# Editing a nanobody against the regulator of nucleoside diphosphate kinase

The target was the regulator of nucleoside diphosphate kinase from Pseudomonas.

Target sequence: MRHAAPITVSTVDLPHLEQLLDELPEFGPIAEALDEELSRARVVPPEQIDSVVTMNSRVLCREADSGKEYQITLVYPRDAGEEGRVSVLAPAGSVLLGAHVGEILSWPVPGGKERRVELMSLETAVGRSDSHALSE

Starting nanobody: EVQLVESGGGLVQPGGSLRLSCAASDYISRFSRVGWYRQAPGKGREFVAAIRSKGKTRYADSVKGRFTISRDNSKNTVYLQMNSLRAEDTAVYYCAARHYVSLQGLYWGQGTQVTVSS

Predicted structure:
């Protein structure tokens, strides 16, 4: 279970996520989970998104074991494959959508293990951080 | 202002069948997804089945092969055909729908009771 509570999704992202689901030839487990998450999601205008990962957010993660920090950009599948760009339909991407700054996230990796990370900070596609940053 | 009305619930013997209907007050094509959820006494609401506007269906593992979701756009109605009913299928069944661009999230019906008992 990636999220216990309903996630928050913007009015800009929702129709694109819906279209993504409509265009898949078949659902895998991650797409099925996304479809269910969208069914119970809280939908708000993008200016009301506060400290929540949305599509095209740039996220700073810190790996629990090593303390290593790295960036992920959460993208649609068509934009994935380049360095740091992770599809919302990939294991890491699926847990990032709707996550809050400060949350501990985990997802399966090859070899039967789970990677655990802390979400340290985020910024939107337009370069703004969450509403608690200096840009207020 | 969107209303969903479930019907077709009732008392049925184990192994029996029921067909639930969910009628919408808005065009069913404006919903990206219409689904059925159920809630047994003392339990949380759980997913049963869903159908997307373009026809793709999804089922909970517990009902696969026994339940079939379908839609009739001309009647603005989504159906859940429930076959081979078991006691554990006893619950209040809710229809829920999501618009493609809604600010309101999910619209819910009031529910219809299904009781599977000898």
């Amino acid at each position: 279970m990636r999220h216990a509570a309903p996630i928050t999704v913007s009015t800009v992202d929702l129709p694109h996520l819906e279209q993504l689901l409509d265009e898949l030839p078949e659902f895998g487990p991650i797409a099925e989970a996304l479809d269910e998450e969208l069914s119970r999601a809280r939908v708000v205008p993008p200016e009301q998104i506060d400290s929540v990962v949305t599509m095209n957010s740039r996220v700073l993660c810190r790996e629990a074991d090593s303390g290593k920090e790295y960036q992920i950009t959460l993208v649609y599948p068509r934009d994935a494959g380049e360095e740091g760009r992770v599809s919302v339909l990939a294991p890491a991407g699926s847990v990032l959508l709707g996550a809050h700054v400060g949350e501990i996230l985990s997802w399966p990796v090859p070899g039967g293990k789970e990677r655990r990370v802390e979400l340290m900070s985020l910024e939107t596609a337009v370069g703004r951080s969450d509403s608690h940053a200096l840009s207020e | 202002e969107v209303q969903l009305v479930e019907s077709g619930g009732g008392l049925v013997q184990p192994g029996g069948s029921l067909r639930l209907s969910c009628a919408a007050s808005d065009y069913i094509s404006r919903f990206s997804r219409v689904g059925w959820y159920r809630q047994a006494p003392g339990k949380g609401r759980e997913f049963v089945a869903a159908i997307r506007s373009k026809g793709k269906t999804r089922y909970a593992d517990s009902v696969k092969g026994r339940f079939t979701i379908s839609r009739d756009n001309s009647k603005n109605t989504v159906y859940l055909q429930m076959n081979s009913l078991r006691a554990e299928d006893t619950a209040v069944y809710y229809c829920a729908a999501r618009h493609y661009v809604s600010l309101q999230g999910l619209y819910w019906g009031q529910g219809t009771q299904v009781t599977v008992s000898s």

All structures and changes in binding described here were predicted by computation, and none was measured.

## Design 1

Arg52 and Lys56 in the binder's CDR2 and Arg98 in CDR3 all went to Tyr. With these edits in place, the binder was predicted to fall far short of the starting design.

Arg52 had formed salt bridges with the target's Glu18, Asp22 and Asp35 while resting against its Leu21 and Phe27. Lys56 had hydrogen bonded to the backbone of target Leu24, and Arg98 had also paired with Glu18. The variant could not be placed reliably on the target. Removing so much positive charge opposite an acidic surface was a likely cause, and the starting design remained the running best.

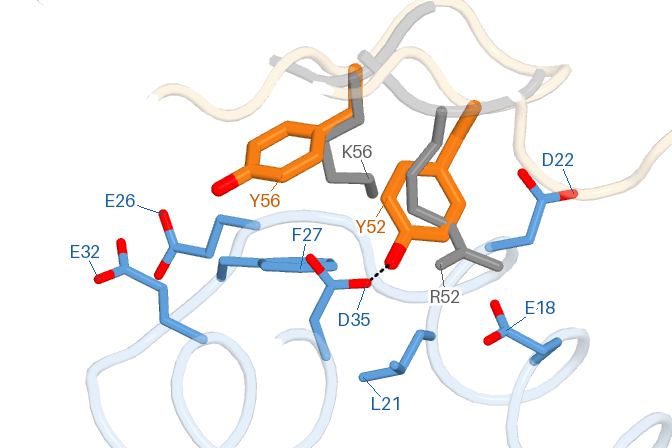
Arg52 to Tyr and Lys56 to Tyr, with old side chains in gray, new ones in orange, and target residues including Glu18, Asp22, Phe27 and Asp35 in blue. The close-ups each come from a single predicted structure, whose polar contacts are dashed; some don't hold up in repeat predictions, and the text doesn't count them.

## Design 2

Lys54 to Arg and Arg58 to Leu in CDR2, with Tyr100 to His in CDR3, were expected to leave affinity about where it was.

Arg54 leaned on target Asp22 just as the lysine had. Leu58 gave up a salt bridge to target Glu36 and lay against the target's Phe27, Glu32 and Asp35, while His100 lost the tyrosine's contacts with target Glu18 and Asp22. The new packing may have offset the lost polar contacts. None of these edits was kept.

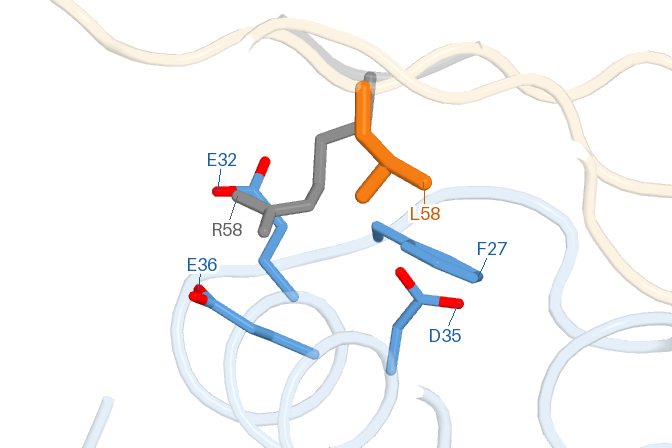
Arg58 to Leu, shown with target Phe27, Glu32, Asp35 and Glu36.

## Design 3

The combination of Arg58 to Asn in CDR2 with His99 to Gly and Leu103 to Pro in CDR3 was modelled as an affinity-enhancing change.

Asn58 traded the salt bridge with target Glu36 for a hydrogen bond to target Asp35. Position 99 had no persistent contact before or after, and Pro103 gave up the leucine's contact with target Thr11. The binder also shifted, so that its Ser32 bonded to target Asp22 instead of Glu18, and its Arg33 paired with target Glu18 instead of Glu36.

Glycine widens the range of backbone shapes and proline narrows it, so a reshaped CDR3 may have helped, though no single edit could be credited. All three were carried forward in the new running best.

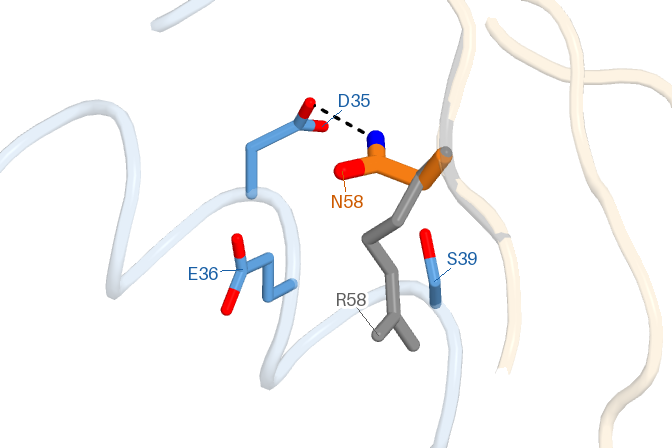
Arg58 to Asn with target Asp35, Glu36 and Ser39, the old binder overlaid on the new pose.

## Design 4

With the running best as the baseline, Arg52 to Tyr and Asn58 to Asp in CDR2, plus Gly105 to Leu in CDR3, sharply lowered predicted affinity.

No dependable binding arrangement emerged, so only the old contacts offered clues. Tyrosine again could not replace the salt bridges of Arg52. Asp58 put a negative charge where asparagine had bonded to target Asp35, inviting repulsion, and Leu105 added bulk where glycine had grazed target Leu14. The edits were dropped.

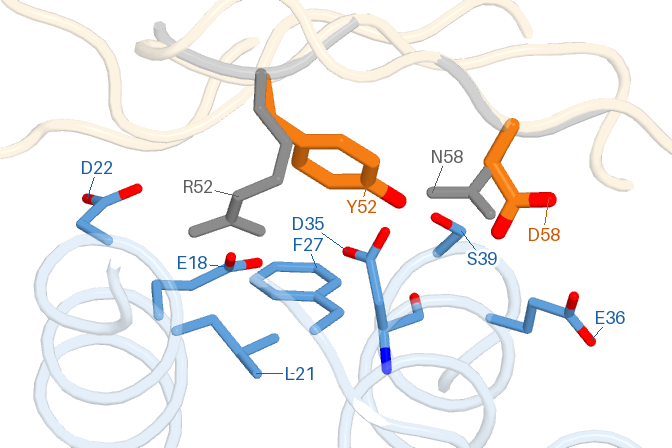
Arg52 to Tyr and Asn58 to Asp, overlaid on the earlier design's pose, with target residues including Glu18, Asp22, Asp35 and Glu36.

## Design 5

Next came Ser32 to Gly and Arg33 to Asn, both in CDR1. The verdict was a predicted gain.

Gly32 lost the serine's hydrogen bond to target Asp22 and only brushed that residue. Arg33 had made salt bridges with target Glu18 and Asp35, whereas the shorter Asn33 hydrogen bonded to Glu18 and kept a bond to target Ser39. Elsewhere, the backbone of binder Tyr59 gained a bond to target Arg40, and binder Arg98 gained one to the backbone of target Ala41. Binder Asn58 left Asp35 and now bonded to the target's Ser39 and Arg40.

Losing a positive charge was therefore not always costly on this acidic surface. Smaller CDR1 residues may have let the neighbouring loops settle more closely. Both edits joined the running best.

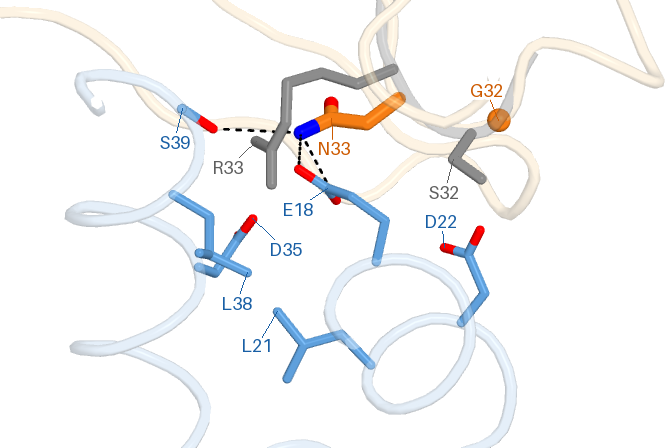
Arg33 to Asn and Ser32 to Gly, with target residues including Glu18, Asp22, Asp35 and Ser39.

## Design 6

With Ser53 to Leu in CDR2 and Leu106 to Pro in CDR3, the modelled binder appeared to underperform the running best by a wide margin.

Position 53 only skimmed target Asp22 in either form. Leu106 had rested on target Val43, but Pro106 met target Leu14 instead, and the bond from binder Tyr59 to target Arg40 disappeared. Proline may have bent the loop away from a useful hydrophobic contact. Neither edit was retained.

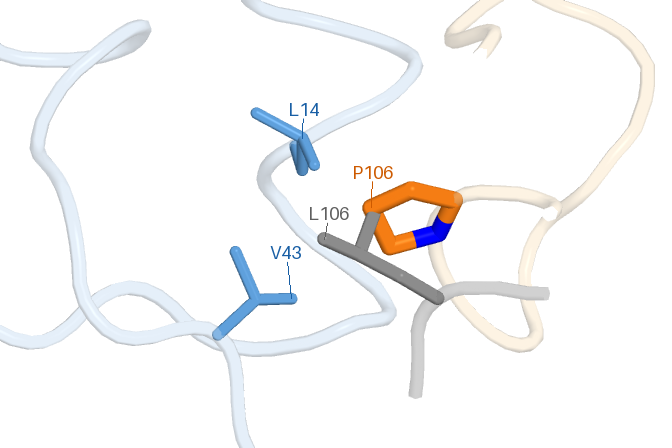
Leu106 to Pro, shown with target Leu14 and Val43.

## Design 7

Asn58 to Tyr in CDR2, with Gly99 to Tyr and Gln104 to Gly in CDR3, was expected to lower affinity greatly.

Tyr58 bonded to target Asp35 in place of Ser39 and Arg40, Tyr99 found no lasting partner, and Gly104 made a backbone hydrogen bond with target Thr11. The binder shifted, taking its Asn33 off target Glu18 and its framework Phe47 off target Ser39. The large rings may have displaced it from a better fit, despite some new bonds. The running best stood.

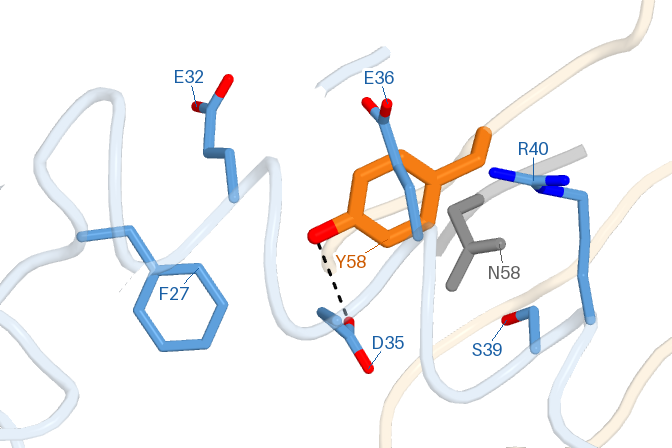
Asn58 to Tyr, with target residues including Asp35, Glu36, Ser39 and Arg40.

## Design 8

Pairing Asn33 to Gln in CDR1 with Gly99 to Ser in CDR3 was computed to be a strongly affinity-reducing change.

Asn33 had linked target Glu18 and Ser39, and Gly99 had sat just within reach of target Pro15 and Glu18. Although both edits were chemically modest, the variant had no convincing placement. Glutamine's extra methylene may have spoiled the hydrogen bond geometry, or the loop may have needed glycine's flexibility. Both edits were discarded.

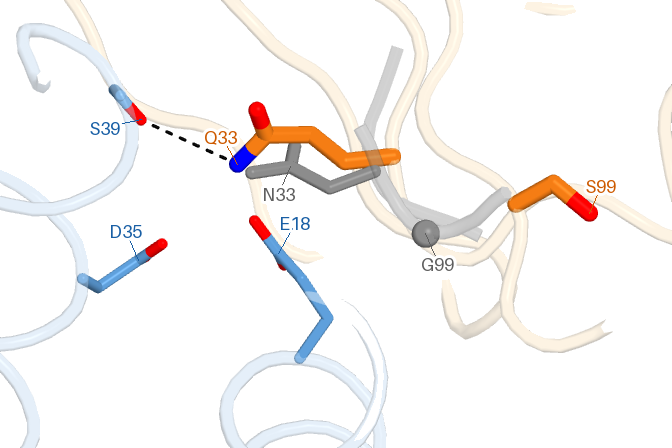
Asn33 to Gln and Gly99 to Ser, shown with target Glu18, Asp35 and Ser39.

## Design 9

Relative to the running best, Ser53 to Thr in CDR2 and Val101 to Ala in CDR3 lowered predicted affinity.

Thr53 stayed at the fringe of target Asp22, as serine had. Val101 had covered target Thr11 and Pro15, but alanine reached only Thr11, and binder Arg98 lost its bond to the backbone of target Ala41. The result was consistent with a smaller nonpolar contact, although the valine edit was not tested alone. The edits were left behind.

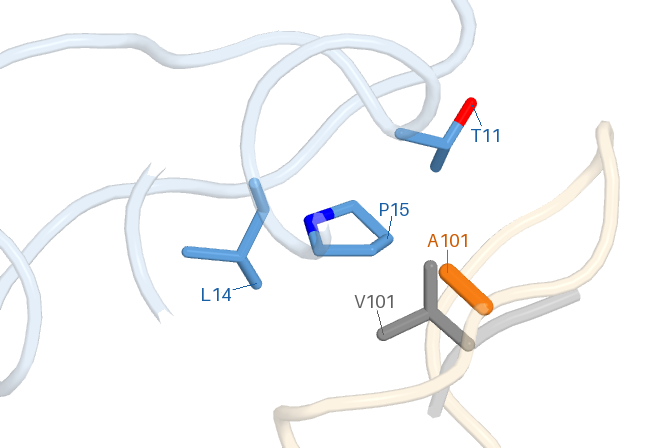
Val101 to Ala, shown with target Thr11, Leu14 and Pro15.

## Design 10

This design combined Arg98 to Tyr, Pro103 to Lys and Leu106 to Phe, all in CDR3. The verdict was a large predicted loss.

Arg98 had hydrogen bonded to the target backbone at Leu38 and Ala41, the backbone of Pro103 had bonded to target Thr11, and Leu106 had touched target Val43. The new complex was too uncertain to read. Tyrosine cannot reproduce arginine's spread of hydrogen bond donors, which may have mattered alongside changes in loop stiffness and bulk. Nothing was carried forward.

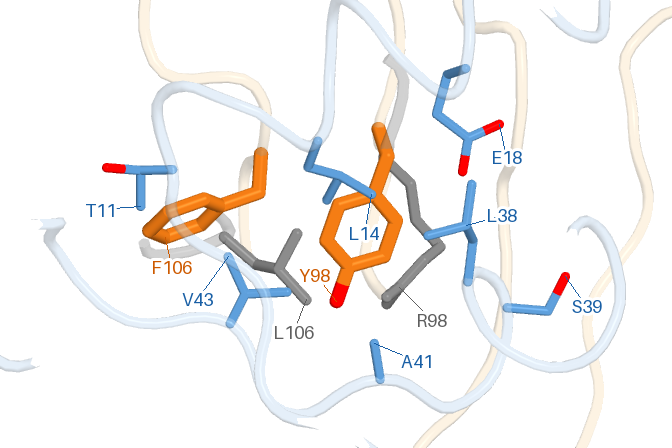
Arg98 to Tyr and Leu106 to Phe, with target residues including Glu18, Leu38, Ala41 and Val43.

## Design 11

With Ser53 to Tyr and Asn58 to Thr in CDR2 and Leu106 to Gly in CDR3, the binder was predicted to trail far behind the running best.

It adopted a different orientation altogether. Thr58 contacted the target's Gln19 and Asp22, whereas asparagine had met Glu36, Ser39 and Arg40. Neither Tyr53 nor Gly106 held a stable contact. Losing the Asn58 bonds together with the leucine's hold on target Val43 plausibly unseated the binder, and the edits were set aside.

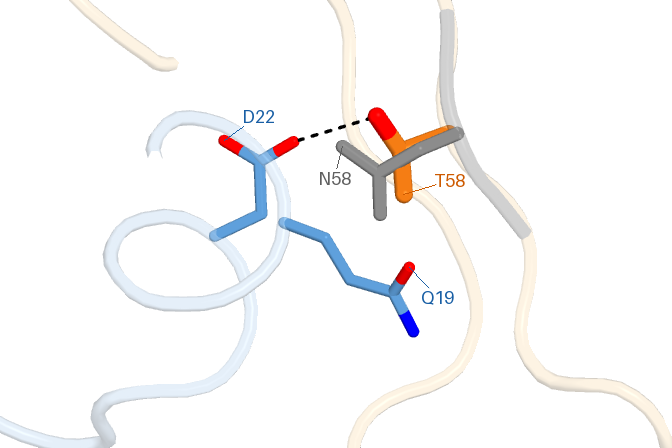
Asn58 to Thr with target Gln19 and Asp22, the old binder overlaid on the new pose.

## Design 12

Lys54 to Asn in CDR2 and Gly105 to Lys in CDR3 were expected to cut affinity severely.

Lys54 had bonded to the backbone of target Asp22, and Gly105 had lightly touched target Thr11 and Val43. No trustworthy complex was obtained. The binder's net charge was unchanged, so the trouble may have been moving a lysine away from the acidic patch, or crowding a site suited to glycine. Neither edit was kept.

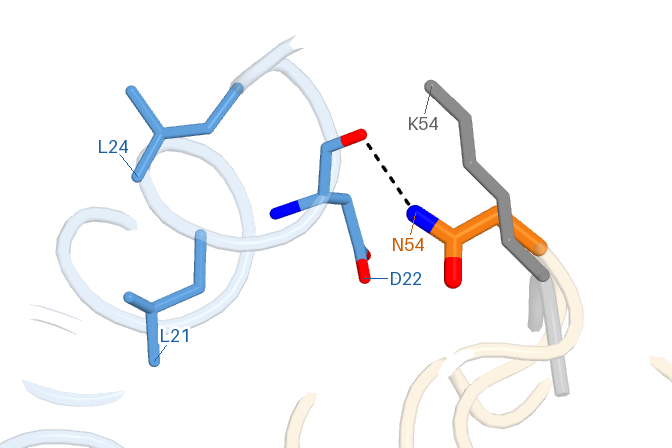
Lys54 to Asn, shown with target Leu21, Asp22 and Leu24.

## Design 13

Asn33 to Ser in CDR1, together with Ser53 to Lys and Lys54 to Thr in CDR2, was modelled as a heavily affinity-reducing change.

The variant's position on the target was unresolved. Serine may have been too short to span target Glu18 and Ser39 as Asn33 had, and threonine may not have reached the backbone of target Asp22. A lysine one position earlier did not rescue the design, so the running best was unchanged.

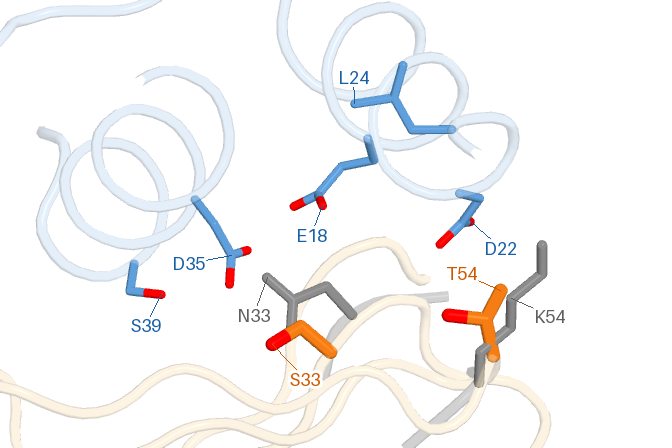
Asn33 to Ser and Lys54 to Thr, with target residues including Glu18, Asp22 and Ser39.

## Design 14

Against the running best, Ile28 to Leu and Asn33 to Phe in CDR1, plus Lys56 to Ile in CDR2, greatly lowered computed affinity.

Ile28 had made no consistent target contact. Phenylalanine lacked the amide through which Asn33 had bonded to target Glu18 and Ser39, and isoleucine could not replace the salt bridge from Lys56 to target Glu32. Nonpolar groups facing polar partners were a reasonable explanation, but there was no reliable structure to check it against. These edits were dropped.

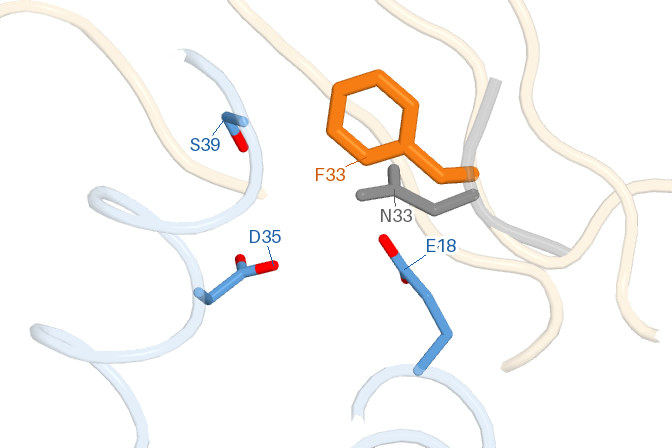
Asn33 to Phe, shown with target Glu18, Asp35 and Ser39.

## Design 15

Arg98 to Leu and Ser102 to Pro were tried together in CDR3. The verdict was a steep predicted loss.

Leu98 nestled against the target's Leu14, Pro15 and Glu18, giving up the arginine's bonds to the backbone of Leu38 and Ala41. Pro102 lost a faint contact with target Thr11, and binder Tyr59 no longer bonded to target Arg40. The added packing apparently did not make up for those bonds, though proline may also have strained the loop. Neither edit was adopted.

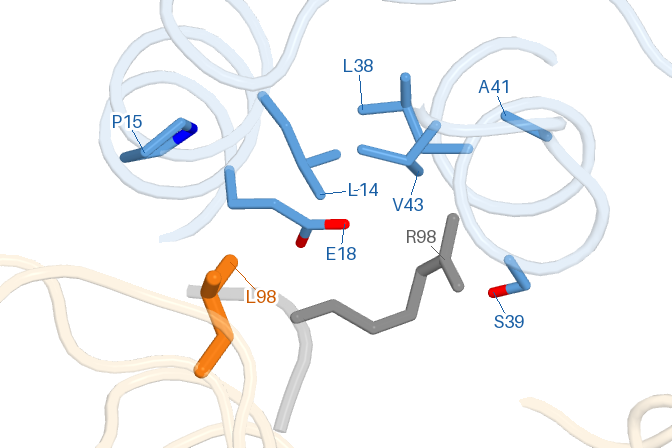
Arg98 to Leu, with target residues including Leu14, Pro15, Glu18, Leu38 and Ala41.

## Design 16

With Lys56 to Thr in CDR2 and Pro103 to Ser in CDR3, the binder was predicted to bind much more weakly than the running best.

Lys56 had lain along target Phe27 and paired with target Glu32, using both its hydrocarbon stem and its charged tip. Thr56 only grazed the target's Phe27 and Asp35. Ser103 kept the backbone bond to target Thr11, which pointed toward the lysine as the larger loss, although a looser CDR3 could have contributed. The edits were not kept.

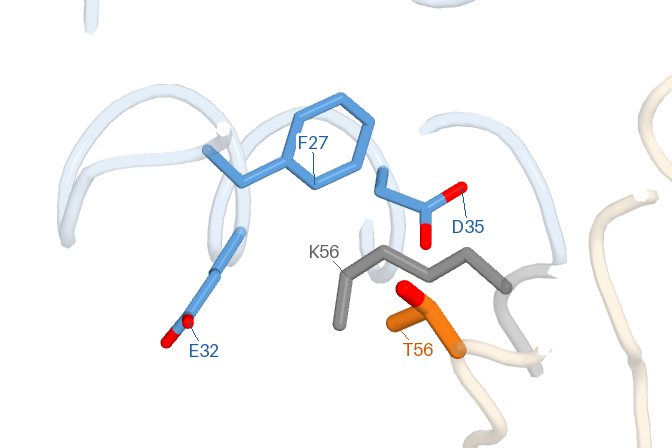
Lys56 to Thr, shown with target Phe27, Glu32 and Asp35.

## What this target wanted from a binder

The overall best was design 5, which carried Ser32 to Gly, Arg33 to Asn, Arg58 to Asn, His99 to Gly and Leu103 to Pro. It was predicted to bind far better than the starting nanobody, with a confidently modelled interface.

Final sequence: EVQLVESGGGLVQPGGSLRLSCAASDYISRFGNVGWYRQAPGKGREFVAAIRSKGKTNYADSVKGRFTISRDNSKNTVYLQMNSLRAEDTAVYYCAARGYVSPQGLYWGQGTQVTVSS

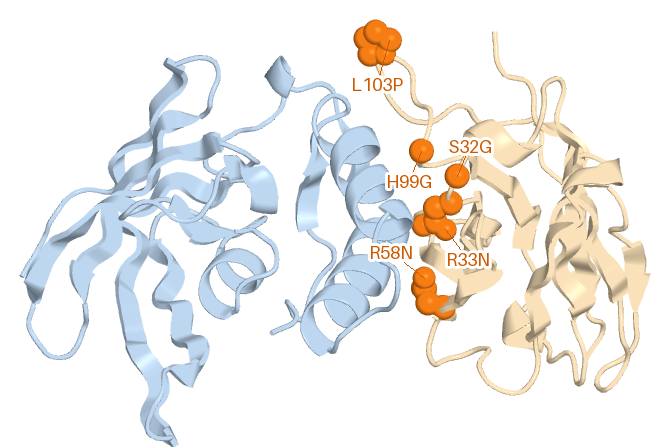
The whole final complex, with the target in pale blue, the binder in pale orange, and side chains that differ from the start as orange spheres.

The predictions favored long, positively charged side chains at particular sites facing the target's acidic helices. Binder Arg52 engaged target Glu18, Asp22 and Asp35, while binder Lys56 met target Phe27 and Glu32. The binder's Lys54 and Arg98 reached the target backbone, the former at Asp22 and the latter at Leu38 and Ala41.

At binder positions 33 and 58, they favored compact, neutral asparagines, bonding to the target's Glu18, Ser39 and Arg40, with the binder's Tyr37, Phe47 and Tyr59 adding contacts around the latter two. In CDR3, the preferred design placed medium-sized aliphatic residues, Val101 and Leu106, against target Pro15 and Val43, and had glycines at 99 and 105 and proline at 103.

Because edits always came in groups, these preferences for individual positions remained inferences. The designs predicted to fare worst replaced the basic anchors with neutral residues, exchanged either asparagine once it was in place, enlarged the CDR3 glycines, or gave up Leu106.